Shaping a minibinder against an S100 protein

The starting design was a helical minibinder of 92 residues, modelled against protein S100 from Eupercaria. The target sequence may represent a single domain.

Target: MSDIVQAMVLLRDTFERYAKRDGDKDTLTKSELTKLFRTEFPGTGHRDEAALDDFFSELDSNGDGVVDFTEFVTLLATLAELYTEY

Starting binder: SIFYALAAALREPKGLDIIDTLKRVIDIIARILVRVVEMVGEDDDETTKRARKVLKEIKDIDPDDEDTLVEKLEELRRLVKELLRKKRERDN

This is the structural model for those sequences.
């Protein structure tokens, strides 16, 4: 299995692990996303969680209280790129 | 189940799903960048003023004109990286 495929599998597995707590495996609620970041990114503080709440509200454009895998991965990639120093 | 999803994504799906996904990703990126400008921008900062101007321009772009939208989003991304750099300097 290529490293890229393996990375995508890990991302999907991680996403589904946190989504299962509320029974909808294809989406994360706000609390599930917050728990994911708190657990998977050690050092997540209160400012980071407040920012995450704001991002969640922006991404939840249809107001159903959840984000899906595409929104999750895009958020991770965009934030990672923004904090890369070039 | 995750393996089936990845195998489906790695096959050549119909082009409509790929195009719709790209449009959706572009929109998501734009929404994230808007939020970052509002979180770290300052009203009398020239980088913030330029970023807000680019945001207004983006609102006027035809949603189907993806080439122009991507060009403006790349400019906005560069401005947002500068805003984040300035914020780190202020917080030190």
């Amino acid at each position: 299995m290529s490293d890229i495929v393996q990375a995508m599998v890990l991302l999907r597995d991680t996403f589904e692990r946190y989504a299962k707590r509320d029974g909808d495996k294809d989406t994360l609620t706000k609390s599930e996303l917050t728990k994911l970041f708190r657990t998977e990114f050690p050092g997540t503080g209160h400012r980071d969680e407040a920012a995450l709440d704001d991002f969640f509200s922006e991404l939840d454009s249809n107001g159903d209280g959840v984000v899906d895998f595409t929104e999750f991965v895009t958020l991770l990639a965009t934030l990672a790129e923004l904090y890369t120093e070039y | 189940s995750i393996f089936y999803a990845l195998a489906a994504a790695l096959r050549e799906p119909k082009g409509l799903d790929i195009i719709d996904t790209l449009k959706r990703v572009i929109d998501i990126i734009a929404r994230i960048l808007v939020r970052v400008v509002e979180m770290v921008g300052e009203d009398d900062d020239e980088t913030t003023k330029r970023a807000r101007k680019v945001l207004k321009e983006i609102k006027d772009i035809d949603p189907d004109d993806e080439d122009t939208l991507v060009e403006k989003l790349e400019e906005l991304r560069r401005l947002v990286k500068e805003l984040l750099r300035k914020k780190r300097e202020r917080d030190n």

The binder's second helix laid I28, I32 and V36 across a largely hydrophobic patch that included target F55, L59 and L75. On either side, binder R24 formed salt bridges with target D68 and E71, and binder R35 with target D54. The fourth helix covered target L82 with V80 and L84.

Each mutant was compared with the parent, meaning the best design up to that point. Every structure here, and every gain, loss or tie, was computed rather than measured.

1. With P13->Y and V34->R, the modelled interface improved. Neither original residue had held a steady contact. The tyrosine, on the first helix, spread its ring over target M8, V9, R12 and F69, while the arginine formed a salt bridge with target E58. Either could explain the gain, and both were carried forward.

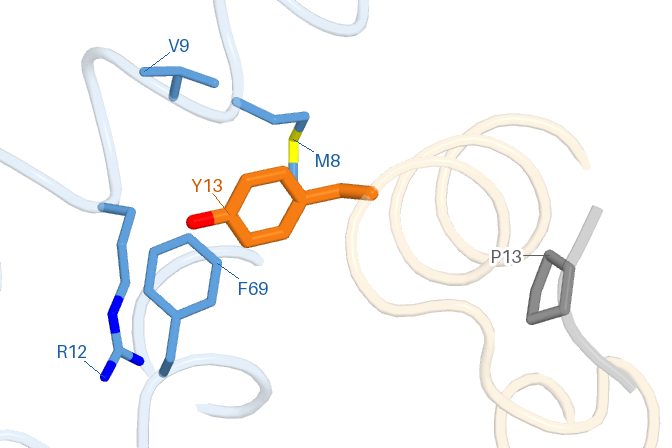
P13->Y beside target M8, V9, R12 and F69, with the old binder laid onto the new pose (old side chain gray, new orange, target blue). Throughout, dashed lines are the polar contacts of just the one model drawn; a bond that most other predictions lack is treated as absent in the text.

2. I2->V and I29->E made no real difference in silico, so the parent stayed. The shorter valine lost target A77 and only grazed E81. On the second helix, position 29 traded target T74 for T78, suggesting that this spot could accommodate a polar side chain.

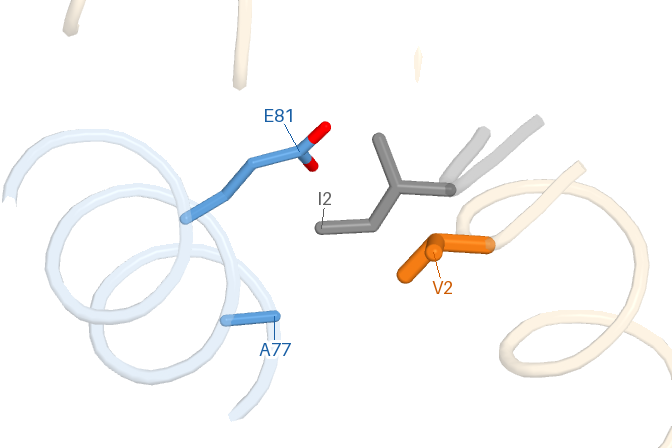
I2->V with target A77 and E81.

3. The mutant carrying K14->Q and I29->R outperformed the parent in silico and took its place. Glutamine settled against target F69, which lysine had only brushed. Arginine left target T74 to hydrogen-bond with T78 and pair with E81, although binder R77 lost its own bridge to that glutamate. The credit could belong to either replacement.

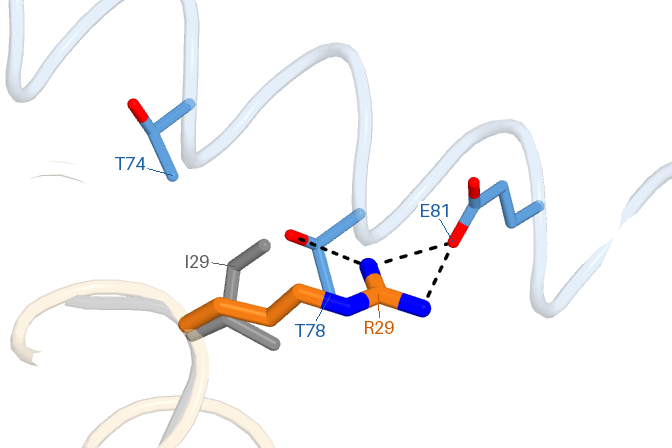
I29->R with target T74, T78 and E81.

4. A9->K with L84->E made the modelled interface deteriorate sharply. Lysine lost alanine's contact with target M8, and neighbouring binder L10 came away from target M8 and F69. Glutamate hydrogen-bonded to target Y83 but gave up L82. Charge was probably a poor match for one or both hydrophobic patches.

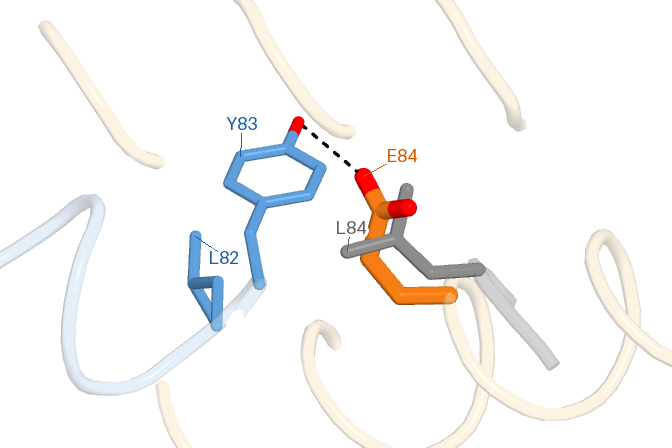
L84->E with target L82 and Y83.

5. V25->Y underperformed in silico. Valine had skimmed target T70 and T74, and tyrosine rested more fully on T74. However, binder Y13 lost target R12, Q14 lost target F69, and R29 sat less snugly on target T78. The bulky ring may have nudged the surrounding interface apart.

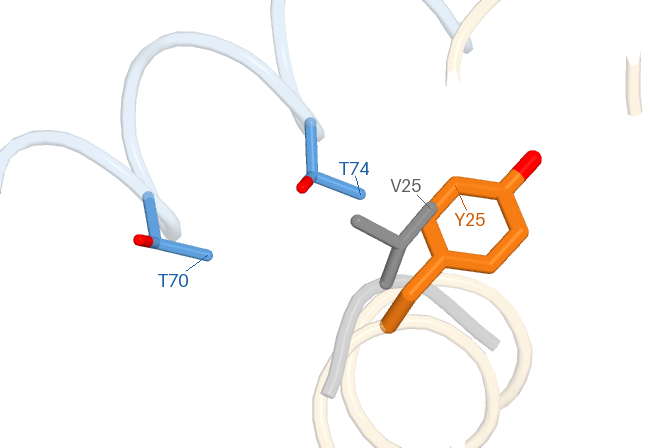
V25->Y with target T70 and T74.

6. After R31->Y and L84->F, the modelled interface deteriorated badly. Tyrosine kept arginine's contact with target E58, reached L59 and hydrogen-bonded to the target backbone. Phenylalanine touched target L82 and Y83, as leucine had. These local contacts do not explain the drop, though farther away binder L10 again lost target M8 and F69.

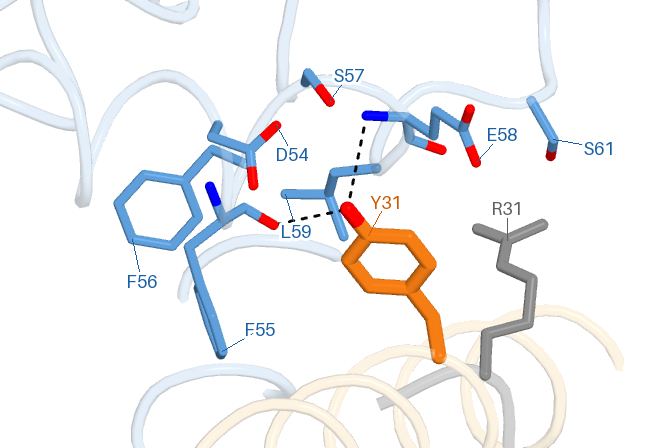
R31->Y with target residues including F55, E58 and L59.

7. R29->Q came out level with the parent in silico and was not kept. Glutamine preserved the hydrogen bond to target T78 but lost the salt bridge to E81, which binder R77 picked up. A positive charge at position 29 therefore seemed dispensable, perhaps because another arginine could cover for it.

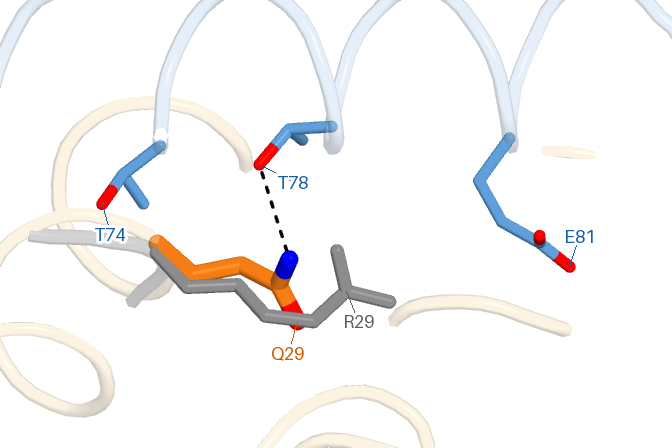
R29->Q with target T74, T78 and E81.

8. Together, Q14->G and R29->M underperformed severely in silico. The parent's side chains had met target F69, T78 and E81, but the mutant could not be placed reliably, so its contacts are unknown. Glycine can loosen a helix and methionine lacks arginine's hydrogen-bond donors, so either may have contributed.

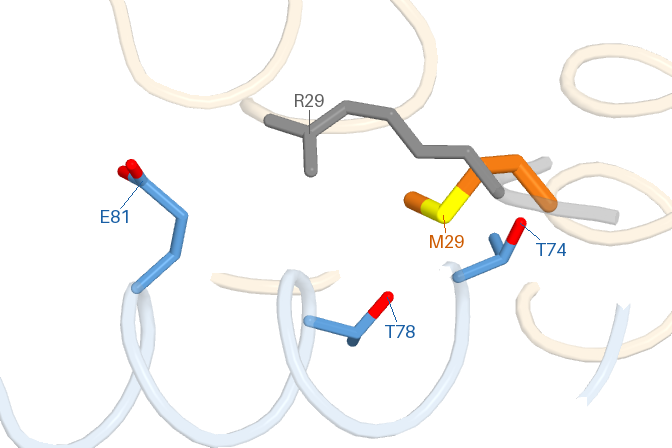
R29->M with target T74, T78 and E81.

9. Q14->L and K81->V left the modelled interface about as good as before, and the parent stood. Leucine held target F69 and added M8. Valine exchanged lysine's contacts at target E81 and L82 for E85 and Y86. Losses elsewhere, including binder Y13's contact with target R12, may have offset these additions.

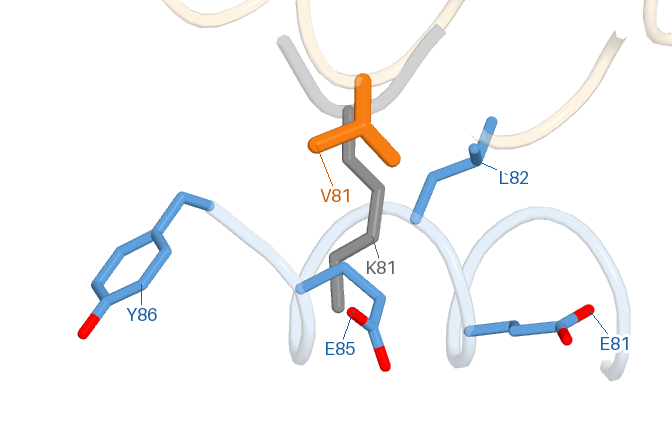
K81->V with target E81, L82, E85 and Y86.

10. Pairing K81->V with L84->M improved the modelled interface, and this mutant became the parent. Valine again shifted to target E85 and Y86, while methionine retained leucine's contacts with target L82 and Y83 and also reached Y86. A flexible nonpolar chain plausibly suited this end of the target, though methionine was never tested alone.

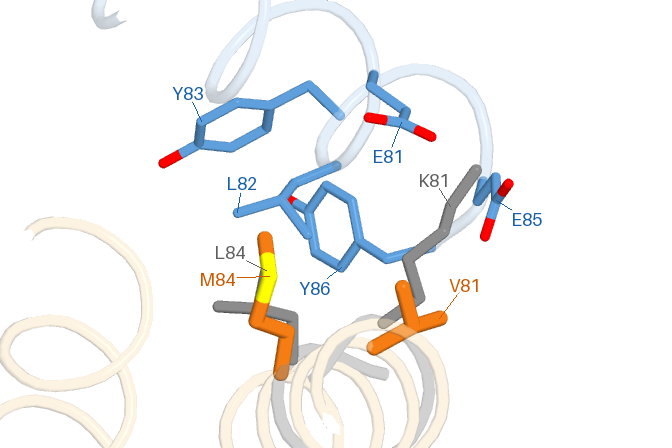
K81->V and L84->M with target E81, L82, Y83, E85 and Y86.

11. The mutant with R24->N and V36->L underperformed in silico. Leucine met target F55 just as valine had, but the short, neutral asparagine lost the salt bridges to target D68 and E71 and scarcely reached T70. That loss seems the likelier cause, even though binder R31 took up a bridge to target E71.

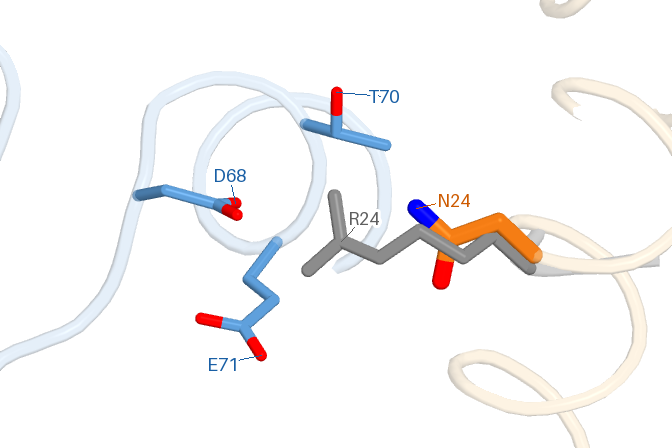
R24->N with target D68, T70 and E71.

12. V80->K alone caused a steep deterioration of the modelled interface. Valine had rested against target L82, and with lysine no trustworthy arrangement of the complex emerged. A long, charged side chain probably could not fit into this hydrophobic contact.

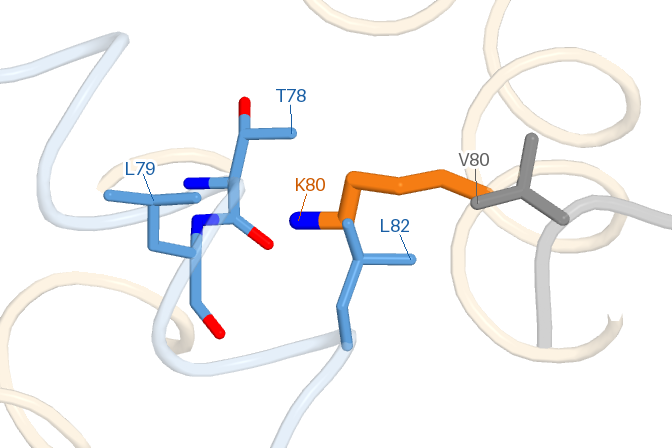
V80->K laid onto the parent's pose, with target T78, L79 and L82.

13. L33->F underperformed the parent in silico. The ring touched target T78 and L82, as leucine had, but binder I32 lost target T74, and binder V81 and R88 lost interactions with target Y86. Since both side chains are hydrophobic, size or shape was the likely problem.

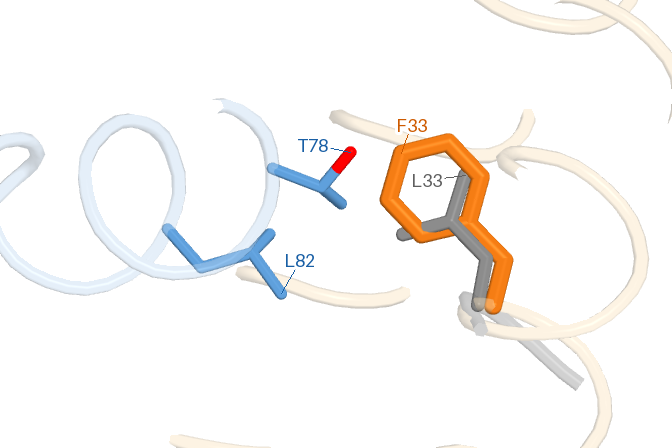
L33->F with target T78 and L82.

14. With R77->Y and M84->V, the modelled interface held steady, and neither was kept. Tyrosine gave up salt bridges to target E81 and E85 but lay against E81 and L82. Valine left target L82 and Y83, touching E85 and Y86. A new bridge from binder R85 to target E85 may have helped compensate.

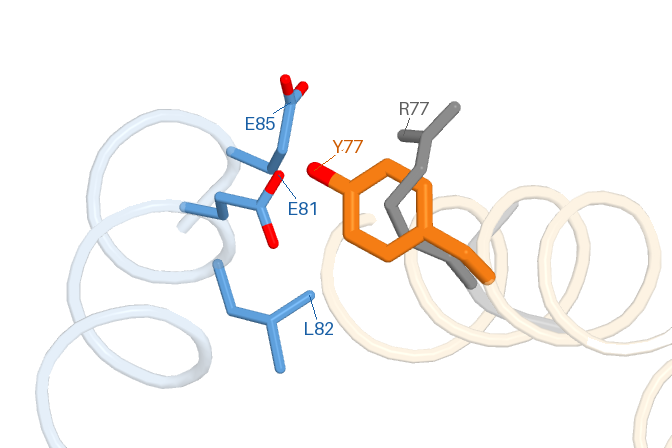
R77->Y with target E81, L82 and E85.

15. Y13->F and Q14->G roughly tied in silico with the parent, which remained. Phenylalanine kept target M8 and V9 but not R12, and glycine lost target F69. Apparently neither the tyrosine hydroxyl nor the glutamine side chain was essential here, so glycine alone is a doubtful explanation for mutant 8.

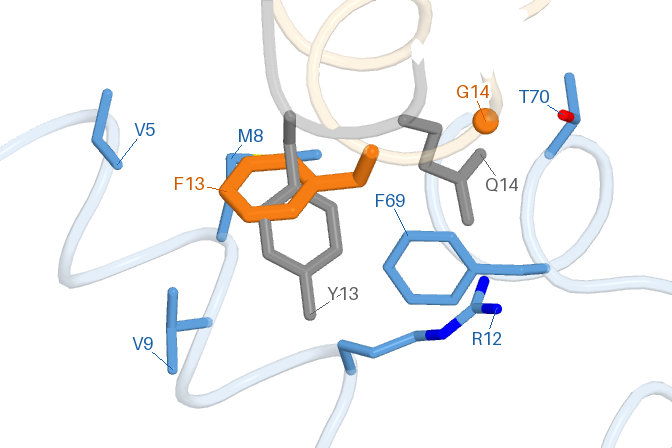
Y13->F and Q14->G with target residues including M8, V9, R12 and F69.

16. R11->A improved the modelled interface and was carried forward. Neither side chain made steady contact with the target, so the effect was presumably indirect. Binder Q14 gained a hydrogen bond to target T70, while binder A9 lost target M8. Alanine favors helices and may have helped the first helix settle.

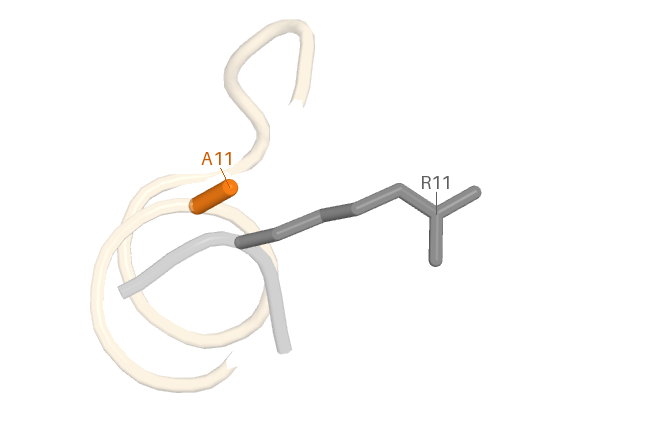
R11->A, with no target residue near enough to be drawn.

17. R29->V combined with M84->L underperformed in silico. Valine lost the hydrogen bond to target T78 and the salt bridge to E81, and leucine kept target L82 and Y83 but fell short of Y86. Both replacements removed contacts, and their effects cannot be separated.

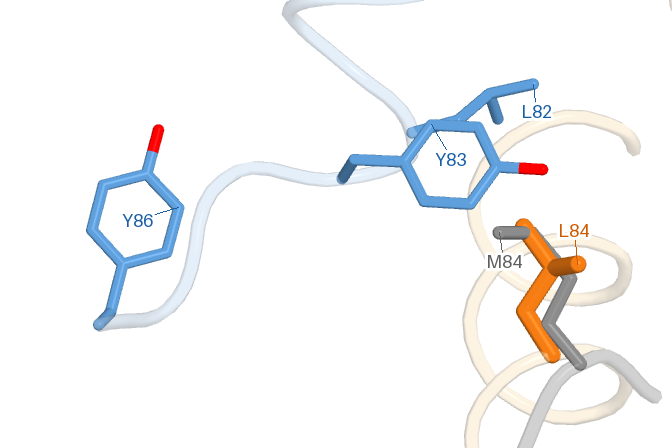
M84->L with target L82, Y83 and Y86.

18. Under V25->L and R31->N, the modelled interface deteriorated greatly. Leucine, like valine, hardly reached target T70 and T74, while asparagine largely withdrew from target E58. Binder I28 also lost target L59, and Q14 lost target F69. Shortening position 31 or crowding position 25 may have unsettled the fit.

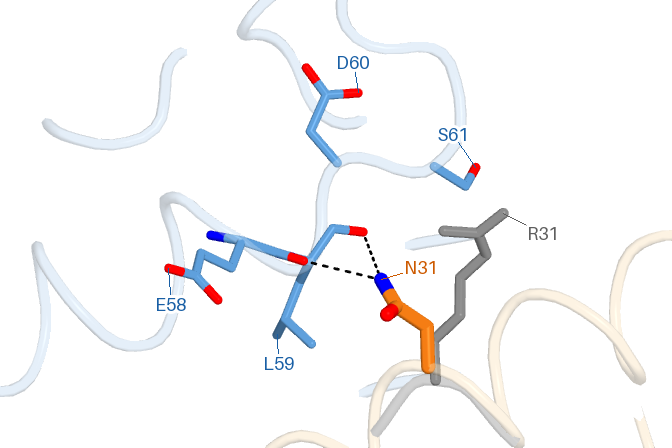
R31->N with target E58, L59, D60 and S61.

The best design overall was mutant 16, which far outperformed the start in silico and had a confidently predicted interface. It carried R11->A, P13->Y, K14->Q, I29->R, V34->R, K81->V and L84->M.

Final binder: SIFYALAAALAEYQGLDIIDTLKRVIDIRARILRRVVEMVGEDDDETTKRARKVLKEIKDIDPDDEDTLVEKLEELRRLVVELMRKKRERDN

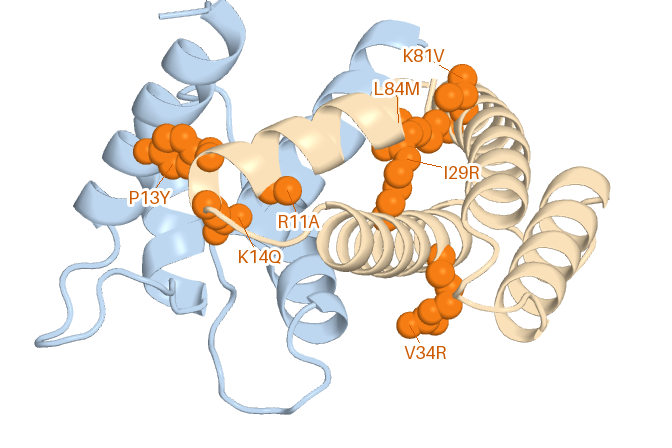
The final complex, with the target pale blue, the binder pale orange and side chains that differ from the start as orange spheres.

For this target, the predictions favor a hydrophobic centre bordered by arginines. Binder I28, I32, L33 and V36 cover the surface from target F55 to L82, while binder R24, R34 and R35 meet the acidic residues around it. At binder position 29, arginine and glutamine serve about equally, each hydrogen-bonding to target T78. On the first helix, the favored pattern is L10 and an aromatic ring at 13 against target M8 and its neighbours, with alanine at 11. On the fourth, it is nonpolar V80, V81 and M84 around target L82 and Y86.

The clearest things to avoid in the binder, each tested alone, are lysine at 80, tyrosine at 25 and phenylalanine at 33. Paired replacements also argue, less certainly, against giving up R24 or R31, placing charge at 9 or 84, a ring at 84, or valine or methionine at 29.